# Side-chain changes in a nanobody against a PqqD family protein

The most distinctive residue at this site is its only phenylalanine, which sits in a helix beside a stretch of valine-rich strands. The target is a PqqD family protein from Eubacteriales, possibly one domain of it, and the binder is a nanobody. Every structure and binding outcome here is a computational prediction, not a measurement.

Target sequence: MKYKIKEGFVVRTVAAQTVAVPVGKRTTELHGVITLNESGCILWKALEKGMDIEQLTALLVEQYEVEPDQAKKDVENFLESLREQKVLL

Starting nanobody: DVQLVESGGGLVQPGGSLRLSCAASGRSVSSSIMGWFRQAPGKEREFVVAIDEDGNSFDAVSLEGRFTISRDNAKNTVYLQINSLRPEDTAVYYCASMQPTGGPKPGMTVWRYYWGQGTLVTVSS

Folding the sequences together gives this model.
């Protein structure tokens, strides 16, 4: 199953922090902003294109030399956090 | 509880400049992400500019750098400098304090807005 972030964010990176600001229709669903660390930004950008859990896990394993089982947990938790904020399609 | 009071709005001529103030109480402006938003008649509230806890600022690209946020920690106040004012900048301008919500999340922090009541800027010939 592929996951994708809804449209309607202005995304800016300053230093090592990325901020996603909802605009337009997203402002009725997300009443705030999301800040992303380096790994979160990688996952967010991949999700803008649409990816499944295996693809997202591979991105983290390739970038951080993390154990695959831990990377999968981090991806699943990240997706659940996005789902809670109603920002996934 | 954070409370935000905007001031400095008014009627200005095209091409002019204006500085808005947002006095905060209840929390330090340096311990949160602070921002300015605006809402023109008949439109949705839109992002203008923000400043993070470390003093780094970021803006909406479409505003061509005409909007600058600054912070005075001693006065617990945030400012919006608006230059080269145009009629389309007419809007109610809102100060926002962004506070983190919930516990730690992998890779992200979710922030919620706390709003002031707004100050009206009208740009007319």
């Amino acid at each position: 199953m592929k996951y994708k972030i809804k449209e309607g964010f202005v995304v800016r990176t300053v230093a090592a922090q990325t901020v996603a600001v909802p605009v337009g229709k997203r402002t009725t669903e997300l009443h705030g902003v999301i800040t992303l660390n380096e790994s979160g930004c990688i996952l967010w950008k991949a999700l803008e294109k649409g990816m499944d859990i295996e693809q997202l896990t591979a991105l983290l394993v390739e970038q951080y030399e993390v154990e695959p089982d831990q990377a999968k947990k981090d991806v699943e938790n990240f997706l659940e956090s996005l789902r809670e904020q109603k920002v996934l399609l | 509880d954070v409370q935000l009071v905007e001031s400095g709005g008014g009627l200005v001529q095209p091409g002019g400049s204006l500085r808005l103030s947002c006095a905060a109480s209840g929390r330090s402006v340096s311990s949160s992400i602070m921002g300015w938003f605006r809402q023109a008649p008949g439109k949705e509230r839109e992002f203008v500019v923000a400043i993070d806890e470390d003093g780094n600022s970021f803006d909406a690209v479409s505003l061509e750098g005409r909007f600058t946020i600054s912070r005075d920690n001693a006065k617990n106040t945030v400012y919006l400098q608006i230059n080269s004012l145009r009629p389309e900048d007419t809007a109610v301008y809102y100060c926002a304090s962004m506070q983190p919500t919930g516990g730690p999340k992998p890779g992200m922090t979710v922030w919620r807005y706390y709003w002031g009541q707004g100050t009206l800027v009208t740009v007319s010939s």

Numbering runs sequentially along each chain, with no antibody scheme. That phenylalanine is the target's Phe78, and the binder's Met108 rests against it. Around Met108, CDR3 makes backbone hydrogen bonds to the target's His31, Val33, Thr35 and Asn37. CDR2 and the framework cover the target's Arg12, Val14, Val19 and Val21. Each round changes the best design so far and is compared with it.

## Round 1: Thr109Ile

With Thr109Ile in CDR3, predicted affinity is much lower. Thr109 makes a backbone hydrogen bond to the target's Thr35, whereas the variant has no reliable placement on the target. Isoleucine is also beta-branched, so the lost hydroxyl or added bulk may be responsible. Threonine stays.

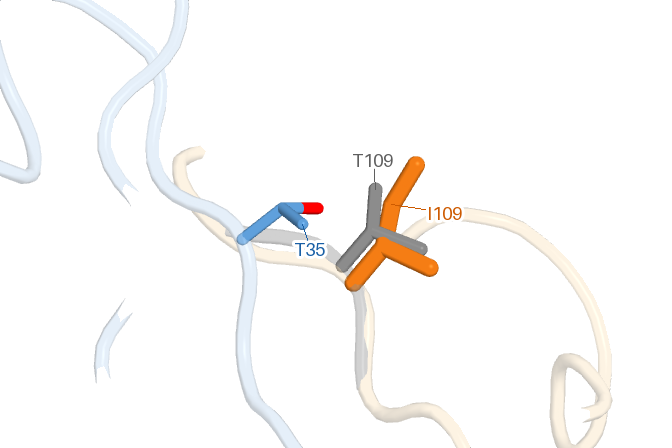
Thr109Ile near the target's Thr35, with the old side chain gray, the new one orange and target residues blue. Throughout, dashed lines are the polar contacts of just the one model drawn; the text goes by what most predictions agree on, which may be fewer bonds.

## Round 2: Met98Tyr, Pro104Phe and Tyr113Asp

Together, Met98Tyr, Pro104Phe and Tyr113Asp in CDR3 come out far ahead in the prediction. Tyr98 keeps methionine's contact with the target's Val33 and extends to Gly32. Asp113 retains the backbone bond to the target's His31, gives up Val33 and adds a hydrogen bond to the Gly32 backbone. Neither residue at 104 touches the target consistently.

In the framework, Phe47 gains the target's Val10 while Val61 loses Arg12. This round cannot divide the credit, and all three changes carry forward.

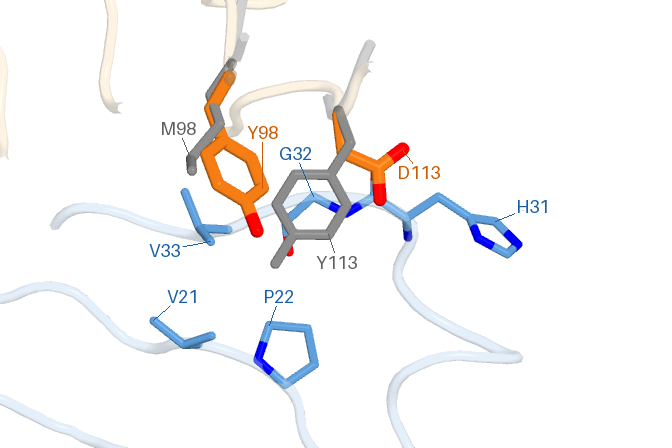
Tyr113Asp and Met98Tyr with the target's Val21, Pro22, His31, Gly32 and Val33.

## Round 3: Asp113Tyr

Reverting one change, Asp113Tyr, gives a design predicted to bind far more weakly. Aspartate lies against the target's His31 and Gly32, hydrogen-bonding to the backbone of each, while the tyrosine version has no dependable pose. Aspartate therefore matters in this background and is kept. Since tyrosine does fit in the starting design, it may compete for room with the new Tyr98.

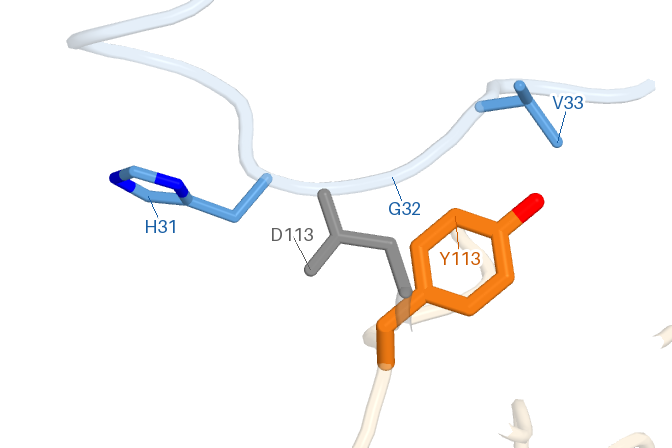
Asp113Tyr beside the target's His31, Gly32 and Val33.

## Round 4: Thr109Leu

Thr109Leu comes out behind in the prediction. The backbone bond to the target's Thr35 survives, and the binder's Lys105 even gains contact with Ser81, so the contacts do not explain the drop. With isoleucine also losing, the position seems to prefer something small and polar to a larger hydrocarbon. Thr109 remains.

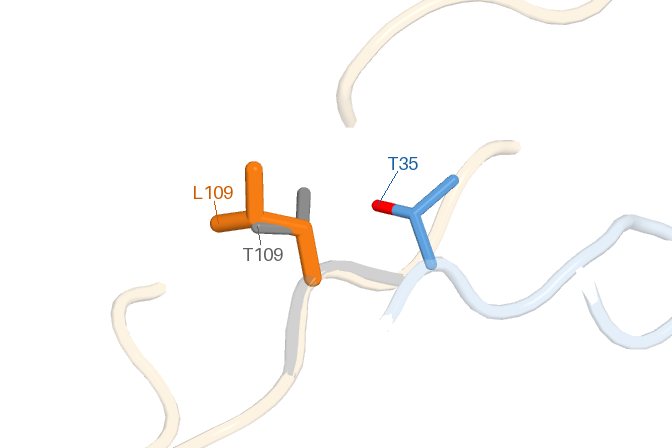
Thr109Leu next to the target's Thr35.

## Round 5: Asp52Thr

Predicted affinity is higher with Asp52Thr in CDR2. Aspartate hydrogen-bonds to the target's Gln17, whereas threonine only grazes Val14, Gln17 and Val19. No added contact accounts for the gain, but a small neutral side chain may be easier to accommodate beside valines than a carboxylate that must shed water. Thr52 joins the best design so far.

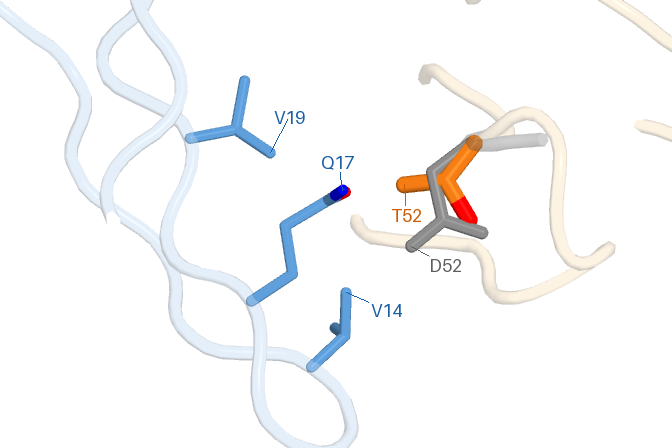
Asp52Thr with the target's Val14, Gln17 and Val19.

## Round 6: Ile33Phe, Thr52Asn and Ser57Gly

The combination of Ile33Phe in CDR1 with Thr52Asn and Ser57Gly in CDR2 is predicted to bind more weakly. The binder's Ile33 only brushes the target, while Phe33 settles against its Val19, Val33 and Thr35. Asn52 restores a hydrogen bond to the target's Gln17, and position 57 stays at the margin of Val14.

Elsewhere, the binder's Glu44 reaches Gly24 and its Phe58 loses Val21. No single cause can be picked out, though bonding to Gln17 again fails to bring an advantage. The set is dropped.

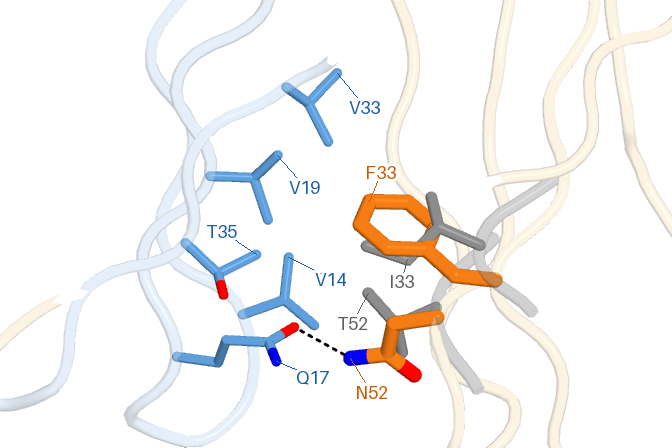
Ile33Phe and Thr52Asn near the target's Val14, Gln17, Val19, Val33 and Thr35.

## Round 7: Thr52Tyr, Lys105Gly and Met108Ile

Thr52Tyr, Lys105Gly and Met108Ile together fall far behind in the prediction. Tyr52 covers the valines that threonine only grazes and bonds to the target's Gln17 backbone. Gly105 gives up lysine's salt bridge to the target's Glu84. Ile108 keeps methionine's target partners, Ile34, Phe78, Ser81 and Leu82, and adds Leu36. The binder's Pro106 gains Asp74, while its Phe58 loses Val14.

Crowding at 52, a looser loop at 105 or a branched side chain at 108 could each contribute. None is kept.

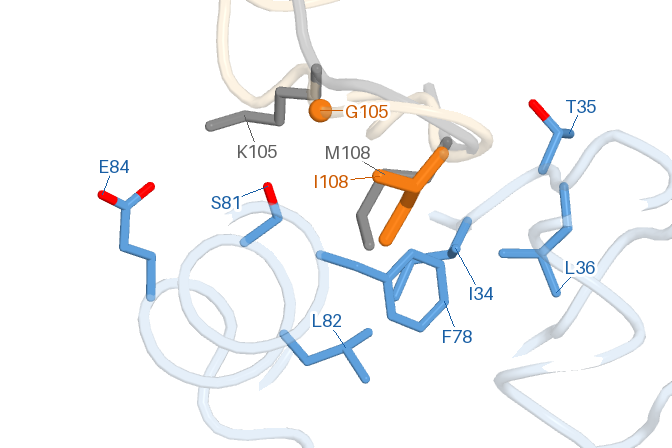
Met108Ile and Lys105Gly with the target's Ile34, Leu36, Phe78, Ser81, Leu82 and Glu84.

## Round 8: Asp59Arg

Asp59Arg in CDR2 leaves predicted affinity about the same. Aspartate is only marginally in contact with the target's Arg12 here, and arginine hydrogen-bonds to it through the backbone. A main-chain bond needs no particular side chain, which may be why reversing the charge matters so little. Asp59 stays.

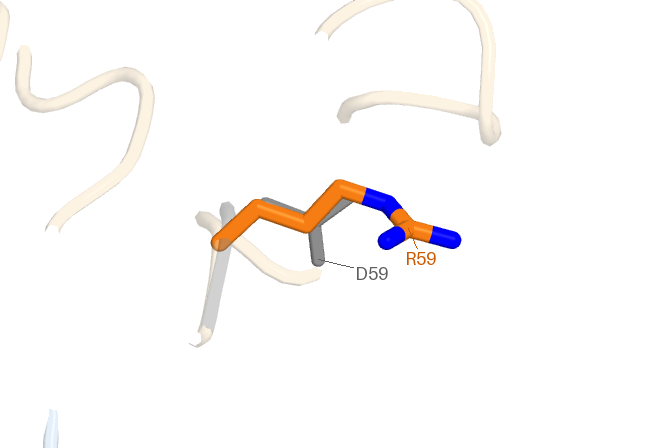
Asp59Arg, with no target residue close enough to be drawn.

## Round 9: Gly107Asp

The design with Gly107Asp is predicted to bind much more weakly. This CDR3 position keeps its backbone bond to the target's Asn37 and adds a further bond to that residue. However, the binder's Lys105 loses its salt bridge to Glu84, and its Asp113 loses the bond to Gly32. Losses on both sides suggest that the loop needs glycine's small size or backbone freedom to seat properly. Glycine is retained.

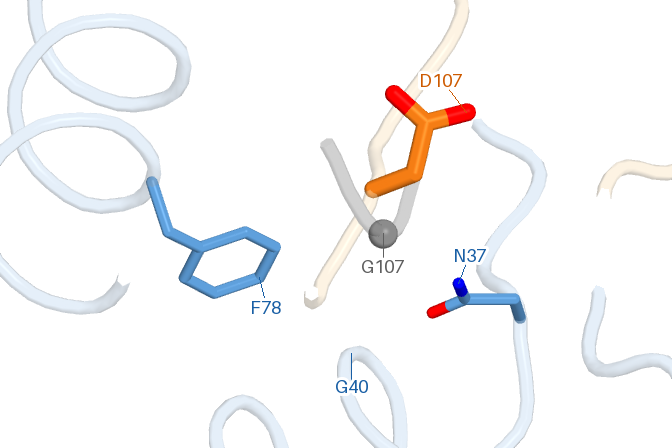
Gly107Asp near the target's Asn37, Gly40 and Phe78.

## Round 10: Phe58Tyr, Tyr98Met and Thr109His

Predicted affinity is far lower with Phe58Tyr, Tyr98Met and Thr109His. The whole binder shifts. Phe58 spans the target's Arg12, Val14, Val19 and Val21, but Tyr58 meets only Val14 and Ala15. Position 98 moves from the target's Gly32 and Val33 to Val19, Val33 and Thr35, while His109 keeps the backbone bond to Thr35.

Binder residues 99 to 101 find new contacts at Thr35 and Gln17, but Phe47, Asn56 and Lys105 each lose a partner. The result fits the earlier trouble with enlarging Thr109 without isolating it. All three are discarded.

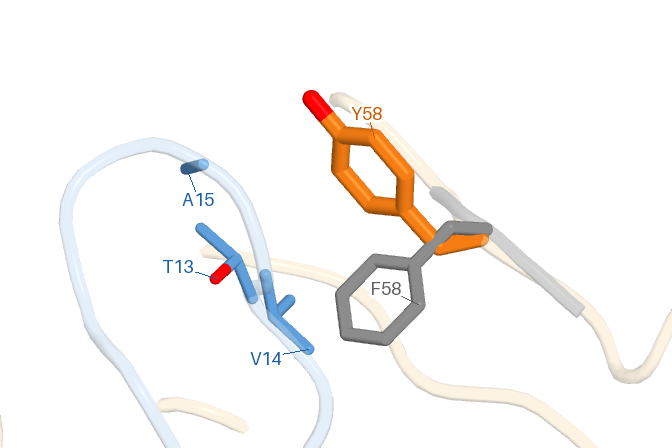
Phe58Tyr near the target's Thr13, Val14 and Ala15, with the old binder laid onto the new pose.

## Round 11: Trp111Asp

Trp111Asp in CDR3 comes out far behind in the prediction. Tryptophan lies across the target's Val33 and Thr35 and hydrogen-bonds to Thr35. Aspartate keeps only the backbone bond to Val33. The likely cost is replacing a broad ring over a nonpolar surface with a short, charged group. New contacts from the binder's Ile33 to Val19 and Glu44 to Gly24 do not compensate, so Trp111 stays.

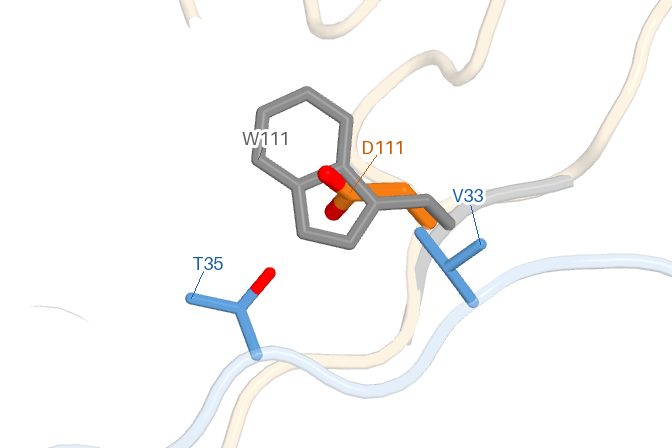
Trp111Asp over the target's Val33 and Thr35.

## Round 12: Asp113Glu

Asp113Glu makes essentially no difference to predicted affinity. Glutamate reproduces aspartate's packing and hydrogen bonds at the target's His31 and Gly32. The position seems to welcome a carboxylate of either length, and aspartate is left in place.

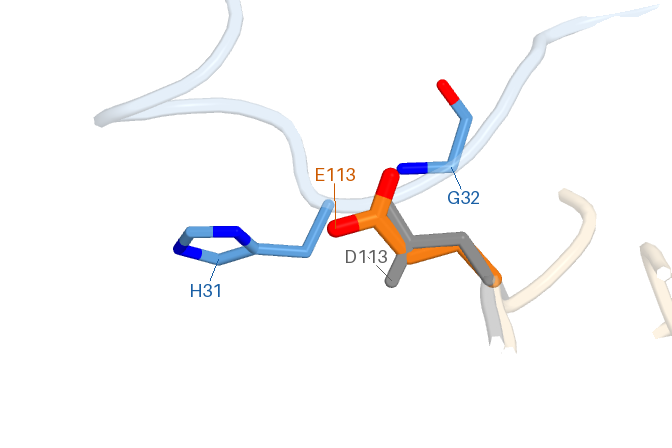
Asp113Glu beside the target's His31 and Gly32.

## Round 13: Arg112Gln

With Arg112Gln in CDR3, the prediction is level with the best design so far. Arg112 bonds to the target's Gln85 in the starting design but now just skims His31 and Gly32. Glutamine adds a hydrogen bond to the His31 backbone, perhaps worth little more than the bond to water it replaces. Arginine stays.

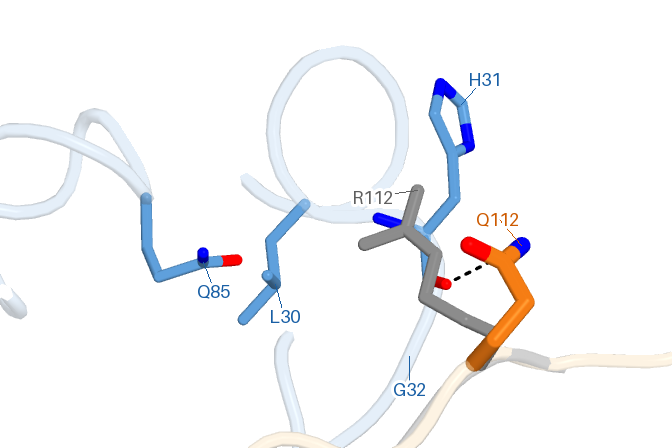
Arg112Gln with the target's Leu30, His31, Gly32 and Gln85.

## Round 14: Asn56Leu, Thr109Met and Trp111Asp

Asn56Leu, Thr109Met and Trp111Asp give much lower predicted affinity. The original residues contact the target's Val14, Thr35 and Val33, but the variant cannot be placed with confidence. Trp111Asp is damaging alone, and Met109 is another larger replacement for threonine, so little can be learned about Leu56 in CDR2. None carries forward.

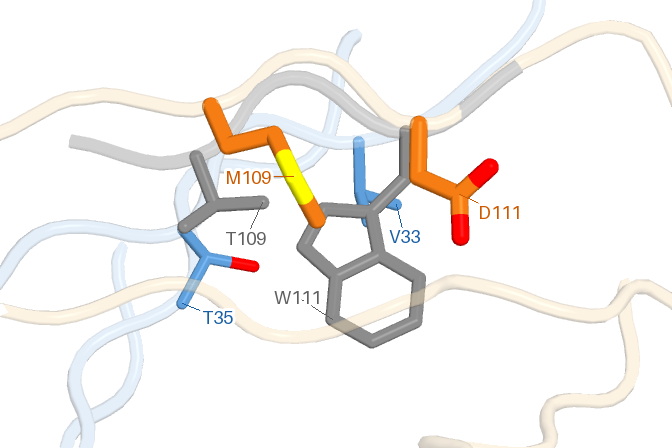
Trp111Asp and Thr109Met near the target's Val33 and Thr35.

## Round 15: Val110Leu

Val110Leu in CDR3 is predicted to bind about as tightly as the best design so far. Valine rests against the target's Gln85, and leucine also reaches Ile34. There appears to be room for the extra carbon but little reward for it. Valine is kept.

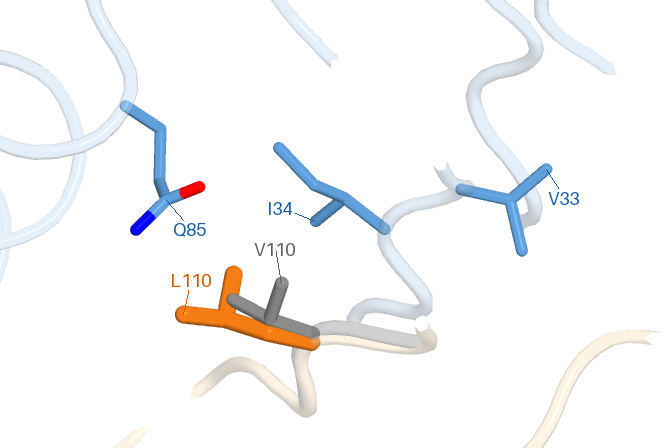
Val110Leu with the target's Val33, Ile34 and Gln85.

## Round 16: Arg112Glu

Predicted affinity holds steady with Arg112Glu. Like arginine, glutamate hardly meets the target's His31 and Gly32. Positive, neutral and negative side chains all perform alike here, suggesting that this one mostly faces solvent. Arg112 remains.

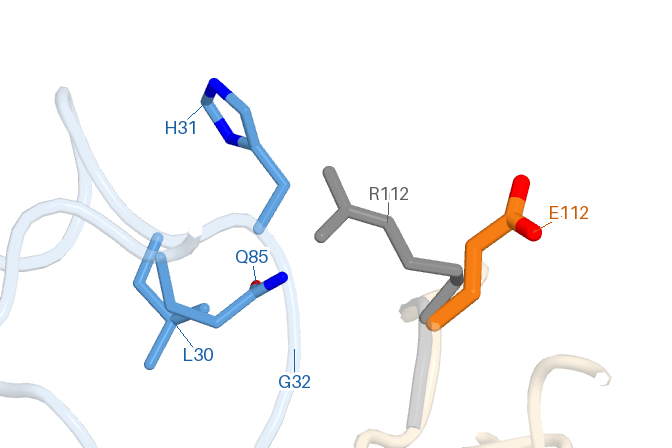
Arg112Glu near the target's Leu30, His31, Gly32 and Gln85.

## Round 17: Glu53Gln

Glu53Gln in CDR2 comes out even in the prediction. Both side chains sit at the fringe of the target's Gln17, where the charge apparently contributes little. Glutamate stays.

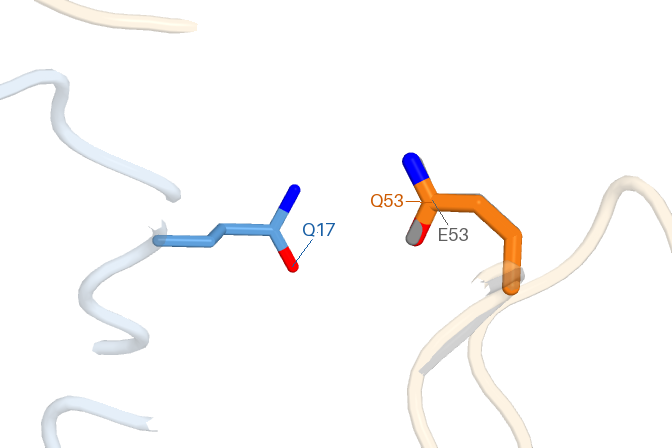
Glu53Gln beside the target's Gln17.

## Round 18: Pro106Phe

With Pro106Phe in CDR3, the binder is predicted to bind more tightly. Proline only brushes the target's Asn77 and Phe78. Phenylalanine nestles among the helical residues Ser39, Leu43, Leu60, Asp74, Asn77 and Phe78, and its backbone hydrogen-bonds to Asn77. The binder's Phe104 also comes to rest on Asn77.

Burying a ring against the leucines and Phe78 probably outweighs the accompanying loss of the salt bridge from the binder's Lys105 to Glu84. The change is kept.

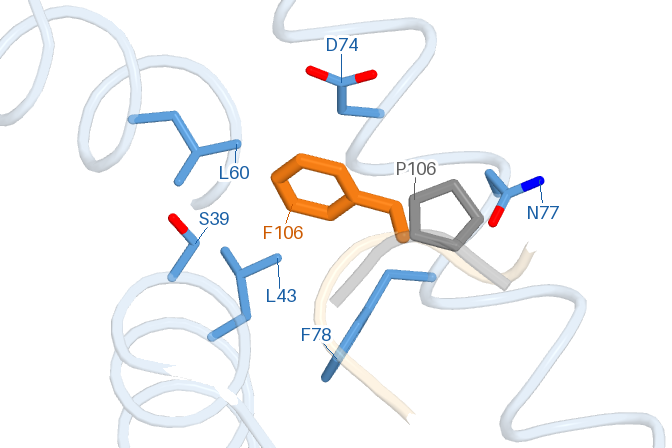
Pro106Phe among the target's Ser39, Leu43, Leu60, Asp74, Asn77 and Phe78.

## The resulting design

The best design overall carries Asp52Thr, Met98Tyr, Pro104Phe, Pro106Phe and Tyr113Asp. Its predicted affinity is much higher than that of the starting nanobody, and its interface is modelled with confidence.

Final sequence: DVQLVESGGGLVQPGGSLRLSCAASGRSVSSSIMGWFRQAPGKEREFVVAITEDGNSFDAVSLEGRFTISRDNAKNTVYLQINSLRPEDTAVYYCASYQPTGGFKFGMTVWRDYWGQGTLVTVSS

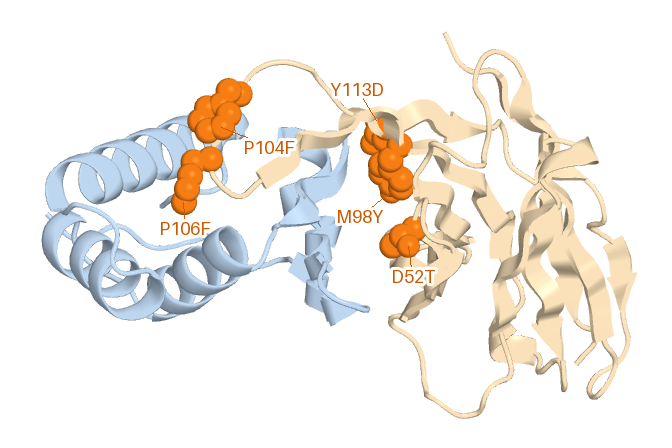
The final complex, with the target pale blue, the binder pale orange and side chains that differ from the start shown as orange spheres.

## What this target wants from a binder

The predictions favor a CDR3 that pairs its backbone with the target from His31 to Asn37. Along that stretch, they favor glycine at binder position 107, threonine at 109, tryptophan at 111 and an acidic residue at 113, at least alongside Tyr98 and Phe104.

They also favor filling the nonpolar space around the target's Phe78, with Phe106 reaching Leu43 and Leu60. Met108 covers the neighbouring Ile34 and Leu82, while Phe37, Phe47 and Phe58 cover the strand valines, although none of these is tested alone. At binder position 52, small, neutral threonine is preferred to aspartate.

The changes to avoid, by these predictions, are a bulkier residue at 109, aspartate at 107 or 111, and a return to tyrosine at 113. Binder positions 53, 59 and 112 tolerate changes in charge, and 110 accepts valine or leucine. Extra hydrogen bonds at the rim bring no predicted gain here, and the Glu84 salt bridge can be traded for deeper hydrophobic packing.